Student: How does an antibody grip a site where acidic side chains, which need polar partners, lie among greasy patches? The target is a DUF3846 domain-containing protein from Bacillales.

Target sequence: MNVYAINFNTKTFKIEADVHEIEYNNLDEQYEKLVELLNAEGLDVIDYNDDIAILVDDRGFEKKNNPVFEVKTEDNISCQLAGKLLFVRNIYNEESTDFGSITPQDVFHLKNNLLIALTGVLENTL

Starting antibody Fv: VH: QVQLVQSGAEVKKPGSSVKVSCKASGGTFSSLVISWVRQAPGQGLEWMGRIIVIVGTANYAQKFQGRVTITADESTSTAYMELSSLRSEDTAVYYCASPFRDEYGSQHILDIWGQGTMVTVSS VL: DIQMTQSPSSLSASVGDRVTITCRASQGIYKRLAWYQQKPGKAPKLLIYDASKLQTGVPSRFSGSGSGTDFTFTISSLQPEDIATYYCQQYLSALQTFGGGTKVEIK

Here is the predicted structure of the unmutated complex.
Amino acid sequence: MNVYAINFNTKTFKIEADVHEIEYNNLDEQYEKLVELLNAEGLDVIDYNDDIAILVDDRGFEKKNNPVFEVKTEDNISCQLAGKLLFVRNIYNEESTDFGSITPQDVFHLKNNLLIALTGVLENTL
Amino acid sequence: QVQLVQSGAEVKKPGSSVKVSCKASGGTFSSLVISWVRQAPGQGLEWMGRIIVIVGTANYAQKFQGRVTITADESTSTAYMELSSLRSEDTAVYYCASPFRDEYGSQHILDIWGQGTMVTVSS
Amino acid sequence: DIQMTQSPSSLSASVGDRVTITCRASQGIYKRLAWYQQKPGKAPKLLIYDASKLQTGVPSRFSGSGSGTDFTFTISSLQPEDIATYYCQQYLSALQTFGGGTKVEIK
């Protein structure tokens, strides 16, 4: 699956955006690959809209040197998220919703509409 | 060990607001994620929202968006949940809860619970 | 919101019986699921996290299994002190949700 990622490089002082491809054989492996891509031990989910979800480290605020982003969802809810952000598609099946590939159309939508700002970088560990 | 102690029971009229406190002790308050969960009499558990204390950012369940405000005061190690425009359906026990601090655990697992605060909304 | 459908809503069983409770998520939640026990007049108590991991001090007769959308909670041999209401909770989403609860009673 393709994943759109946003991060802040504290060494170069640049916001980086890229598309990564991950491969998996089952949903447990999908989780492990997504958590690995986040450099995390677990993840948290916030829906940007019905079709696009944001994945983030569920312990990101505990980690030194993590960027803090302020993000507005499409329905104008502001949230602060710490660490690398991953964007994936919500895939609606008859029995459940699962995560799937971000599309080129999704990436263009995010580049044109996502309201995101760097609000800081975490300097201290807890 | 982290302990959570809540404010006492309250009786409120419809249309008013209630603000319940949750005082934390035995740990580092700024490192906590504090959730609020309510339970109407004879009903199930209902998650209301949470606060990430270090940044003061809260997330709310859609049902409560616009009526609930969750805050934290680091100087007193106290979190607050305020529910406005009260109705009789808001009669419930309100709990604060937090994860037991585990280096590998999720910040959303509710291991430490306050004793609960009964809020009664009646005319 | 991720909906959690818990079944049954209530059950009665004899001491020593095997009790099984299920939760179904409206979205794949991997293993991001906890089980809680609540006795009347008390705050809930965490029993199981990550679908199958027992919290410290929880008796081994309690177990959990599942991944994705379908989860099972089992009491291998029901004891009188297990009379309680049991809840599942998903914590994949920042907007967490509980199942409707299962009241367990002794016949």

Tutor: It pairs the charges and covers the patches. With each chain numbered sequentially, heavy-chain Arg50 and light-chain Arg32 form salt bridges with target Asp44 and Asp58 respectively, while CDR-H2 covers target Phe61. All structures and binding outcomes here are computed, not measured, and may be mistaken.

Student: Light-chain Leu92 rests against target Val45, and their backbones share a hydrogen bond. How does L92K compare with the start?

Tutor: It probably underperforms by a wide margin. No reliable pose emerges, but lysine's charge may be costly beside a hydrophobic surface.

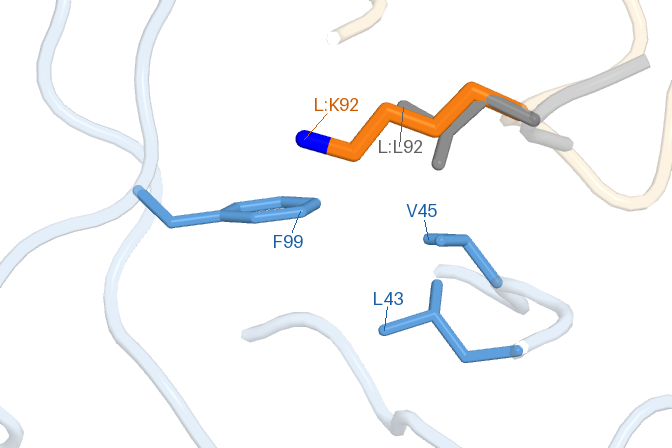
Light-chain L92K is overlaid on the parent's pose near target Leu43, Val45 and Phe99, with the old side chain gray, the new orange and the target blue. Dashes in these pictures mark polar contacts in a single prediction; the text follows the consensus of the predictions, so the two can differ.

Student: Light-chain Tyr30 nestles against target Leu27, Tyr31 and Phe99 and hydrogen-bonds to target Gln30. Does Y30I weaken or strengthen binding?

Tutor: It is predicted to weaken it greatly, leaving the pose uncertain. Isoleucine is hydrophobic but presumably cannot replace the broad ring and its hydroxyl.

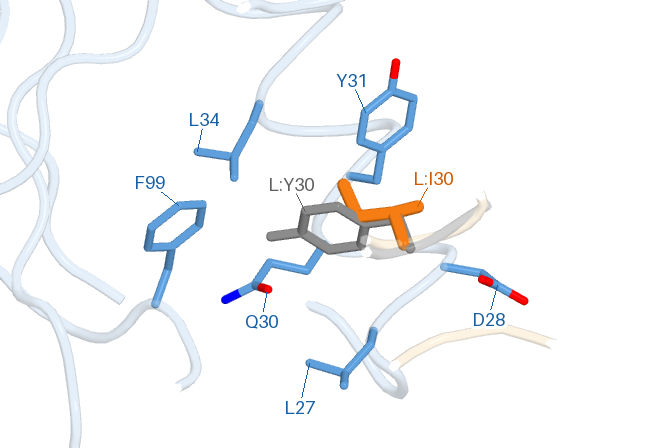
Light-chain Y30I is overlaid on the parent's pose near target Leu27, Gln30, Tyr31 and Phe99.

Student: Light-chain Y30H offers that patch a different ring. Help, hindrance or neither?

Tutor: A major predicted hindrance, again without a dependable pose. Histidine is smaller and more polar, so aromaticity alone seems insufficient.

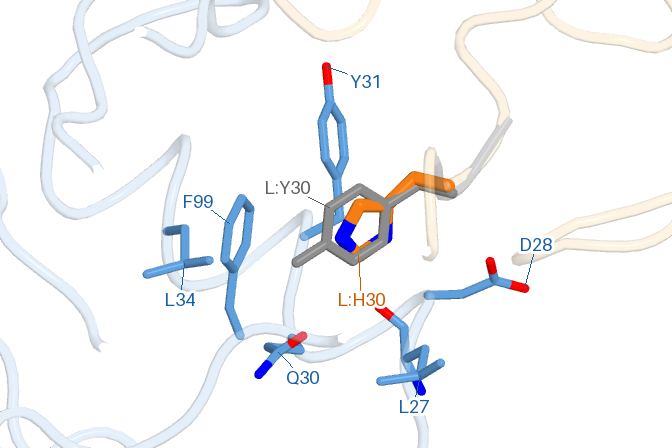
Light-chain Y30H is overlaid on the parent's pose near target Leu27, Gln30, Tyr31 and Phe99.

Student: Heavy-chain Ser31 has no consistent contact, and heavy-chain Gly105 grazes target Arg59. How does S31W/G105Y compare?

Tutor: It probably falls far below the parent sequence, and its placement is unresolved. Added bulk may crowd the interface, or CDR-H3 may need glycine's flexibility, but neither mutation is isolated.

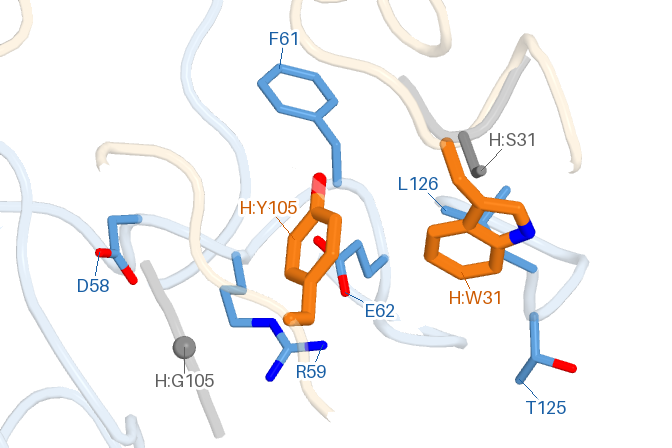
Heavy-chain S31W/G105Y is overlaid on the parent's pose near target Asp58, Arg59, Phe61 and Glu62.

Student: Back to the leucine against target Val45: does light-chain L92Y tighten or loosen the association?

Tutor: It is expected to loosen it sharply. No trustworthy pose shows why, though tyrosine may be too bulky for leucine's place.

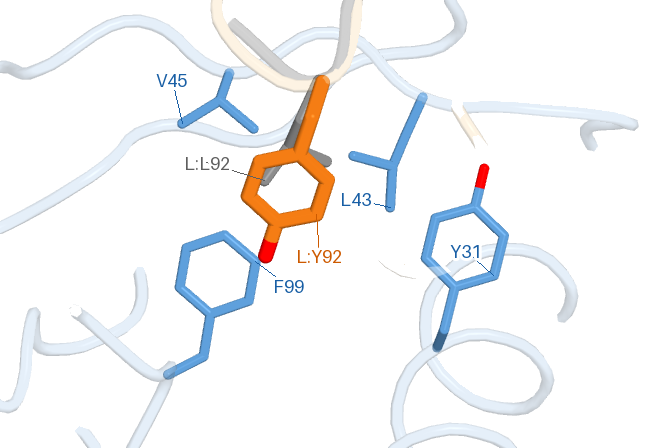
Light-chain L92Y is shown with target Tyr31, Leu43, Val45 and Phe99.

Student: Neither Val33 nor Gly56 of the heavy chain steadily touches the target. Your verdict on V33Y/G56S?

Tutor: A predicted help, so both mutations enter the parent sequence. The tyrosine brushes target Asp58, Phe61 and Glu62, while the serine finds no lasting partner. Such faint contacts don't establish which mutation helps, or why.

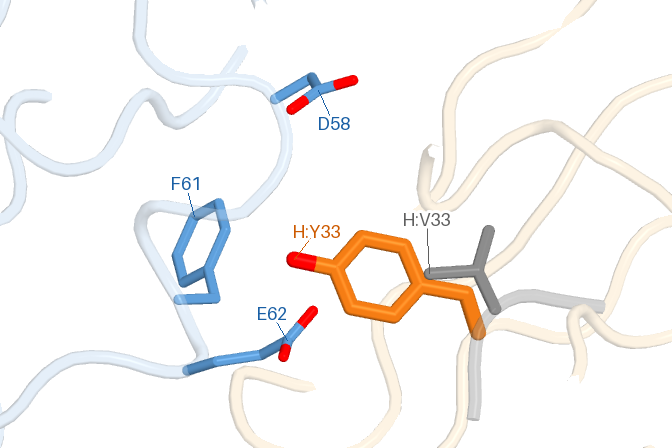
Heavy-chain V33Y is shown with target Asp58, Phe61 and Glu62.

Student: Evaluate heavy-chain G105Q with light-chain G28S. The first glycine skims target Arg59, and the second bonds backbone to backbone with target Thr97.

Tutor: This candidate probably matches the parent sequence, which stays. The glutamine meets target Glu41, and the serine keeps the backbone bond. Light-chain Lys31 gains a salt bridge to target Asp28, but heavy-chain Thr57 leaves target Gln80 and light-chain Ser26 loses its bond to target Thr97. Gains and losses may cancel.

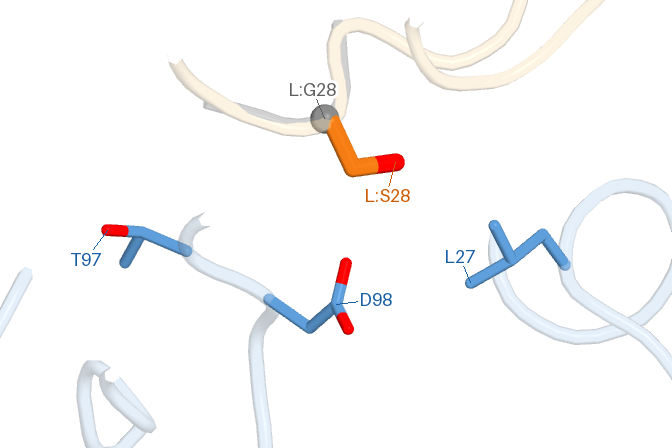
Light-chain G28S is shown with target Leu27, Thr97 and Asp98.

Student: Light-chain Y30S keeps a hydroxyl but removes the ring lying against target Leu27, Tyr31 and Phe99. Weaker or stronger?

Tutor: Much weaker, by prediction, with no settled pose. Together with isoleucine and histidine, this suggests the patch favors tyrosine's combination of size, ring and far-reaching hydroxyl.

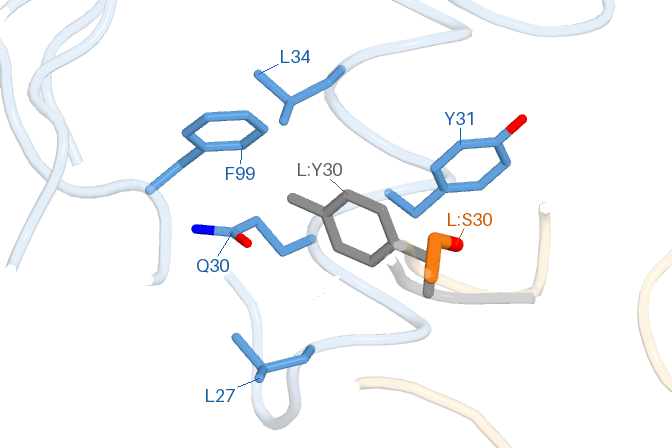
Light-chain Y30S is overlaid on the parent's pose near target Leu27, Gln30, Tyr31 and Phe99.

Student: Heavy-chain Tyr33 brushes target Asp58, Phe61 and Glu62. Heavy-chain Gln107 now lies against target Arg59 and Glu62, hydrogen-bonding to the latter. Does Y33R/Q107R help or hinder?

Tutor: It probably hinders severely. Heavy-chain Arg33 bonds to target Asp58's backbone, and heavy-chain Arg107 forms a salt bridge with target Glu62 but sits near target Arg59. Heavy-chain Thr57 also loses target Gln80. Repulsion between positive charges may outweigh the gains, though neither mutation can be blamed alone.

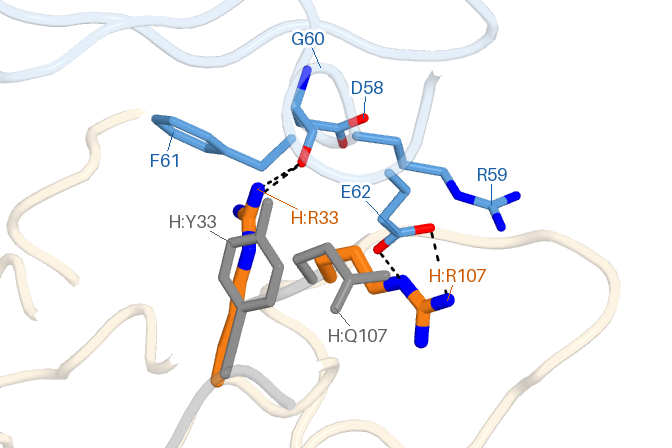
Heavy-chain Y33R/Q107R is shown with target Asp58, Arg59, Phe61 and Glu62.

Student: Heavy-chain Thr57 touches and hydrogen-bonds to target Gln80, while heavy-chain Tyr104 just reaches target Arg59. How does T57S/Y104K measure up?

Tutor: It probably outperforms the parent sequence, and both mutations carry forward. The serine still touches target Gln80, without the hydrogen bond, and the lysine only grazes target Arg59. These contacts don't explain the gain.

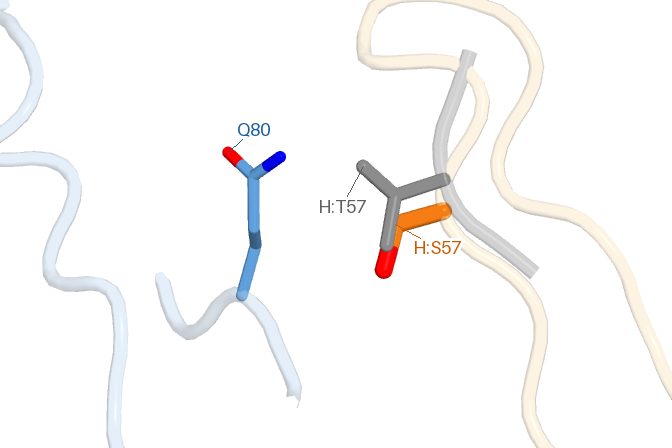
Heavy-chain T57S is shown with target Gln80.

Student: Heavy-chain His108 presses against target Asp44 and hydrogen-bonds to it. Does H108N weaken or strengthen binding?

Tutor: It strengthens predicted binding and is kept. Asparagine preserves the hydrogen bond without the packing, while heavy-chain Gln107 trades a bond to target Asp58's backbone for one to target Glu62. A smaller donor may let the loop settle more comfortably.

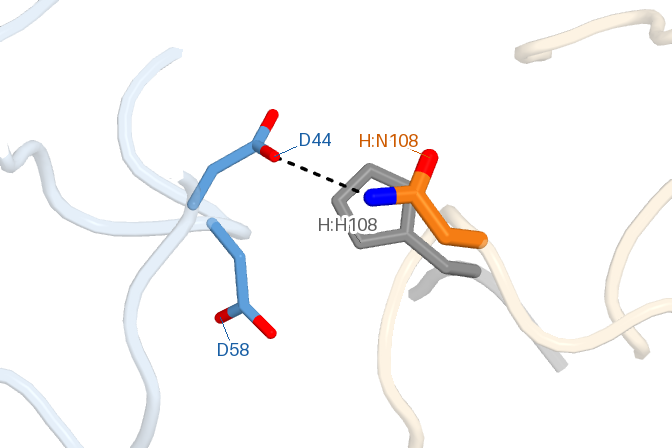
Heavy-chain H108N is shown with target Asp44 and Asp58.

Student: Heavy-chain Asp102 makes a backbone hydrogen bond to target Arg59, and light-chain Leu92 now touches target Phe99 as well as Val45. Your verdict on heavy-chain D102N with light-chain L92R?

Tutor: A large computed hindrance. The asparagine has no stable contact, and the arginine keeps the packing but loses the backbone bond to target Val45. CDR-L1 also loses hydrogen bonds to target Thr97 and Gln30. Arginine may unsettle the light chain, consistent with the other leucine replacements, but the asparagine could contribute.

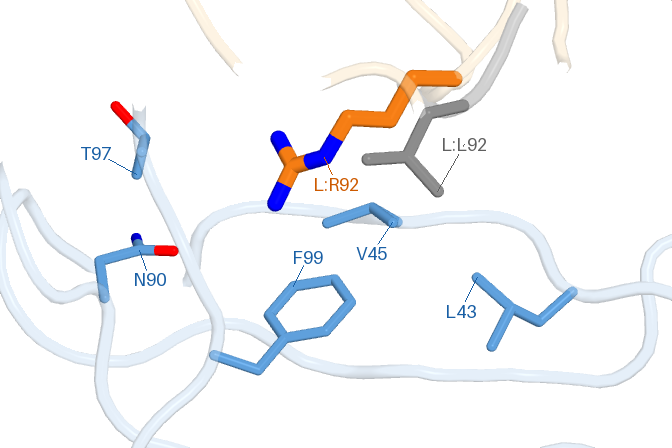
Light-chain L92R is shown with target Val45, Thr97 and Phe99.

Student: Heavy-chain Ile54 leans on target Phe61. How does I54V compare?

Tutor: It probably ties with the parent sequence and isn't adopted. Valine still contacts target Phe61 and adds target Leu126, perhaps offsetting a lost salt bridge between heavy-chain Arg101 and target Glu62.

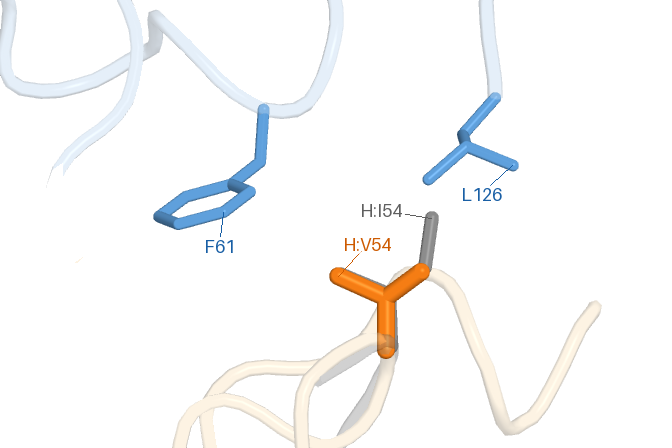
Heavy-chain I54V is shown with target Phe61 and Leu126.

Student: Heavy-chain I54W/Q107N changes that same isoleucine and the glutamine bonded to target Glu62. Is this candidate weaker or stronger?

Tutor: Far weaker, as modelled. Tryptophan leaves target Phe61 and merely skims target Leu122 and Thr125. Asparagine bonds to target Glu62 and to target Asp58's backbone. Lost hydrophobic packing seems the likelier cause, though the pair leaves that unproven.

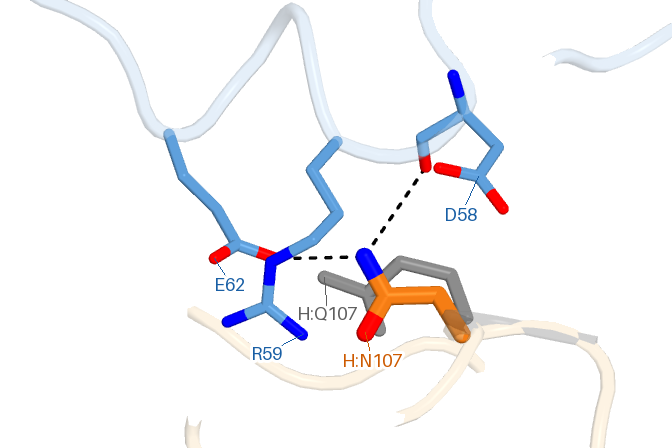
Heavy-chain Q107N is shown with target Asp58, Arg59 and Glu62.

Student: Which design comes out best overall?

Tutor: The one carrying heavy-chain V33Y/G56S/T57S/Y104K/H108N, predicted to be far better than the start, with a confidently modelled interface: VH: QVQLVQSGAEVKKPGSSVKVSCKASGGTFSSLYISWVRQAPGQGLEWMGRIIVIVSSANYAQKFQGRVTITADESTSTAYMELSSLRSEDTAVYYCASPFRDEKGSQNILDIWGQGTMVTVSS VL: DIQMTQSPSSLSASVGDRVTITCRASQGIYKRLAWYQQKPGKAPKLLIYDASKLQTGVPSRFSGSGSGTDFTFTISSLQPEDIATYYCQQYLSALQTFGGGTKVEIK

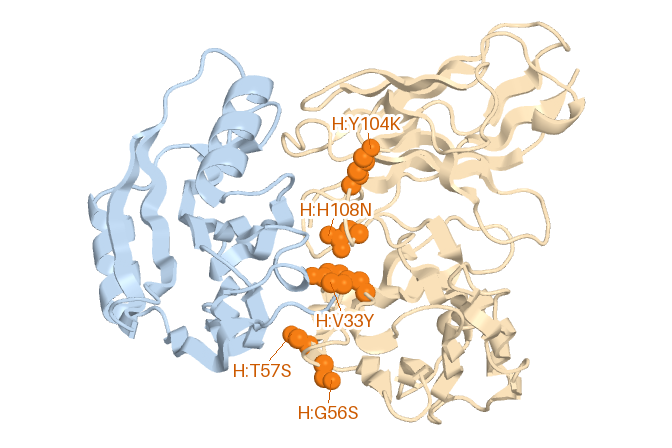
The final complex shows the target in pale blue and the antibody in pale orange, with mutated side chains as orange spheres.

Student: So what does this target want from a binder?

Tutor: In the light chain, the predictions favor Tyr30 on the hydrophobic patch around target Tyr31, and Leu92 against target Val45 and Phe99. The best design also retains backbone bonds to target Val45 and Thr97, and both original arginine salt bridges to target Asp44 and Asp58, though those arginines are never varied.

In the heavy chain, they favor branched aliphatic residues at 52, 54 and 55 around target Phe61, with valine tolerated at 54. Neutral donors serve the acids: heavy-chain Ser106, Gln107 and Asn108 meet target Asp58, Glu62 and Asp44 respectively. The other adopted mutations are supported only as pairs.

They argue against shrinking light-chain Tyr30 or putting charge or a large ring at light-chain 92. More tentatively, they disfavor bulk at heavy-chain 54 and arginine at heavy-chain 107, where target Arg59 interrupts an otherwise acidic surface.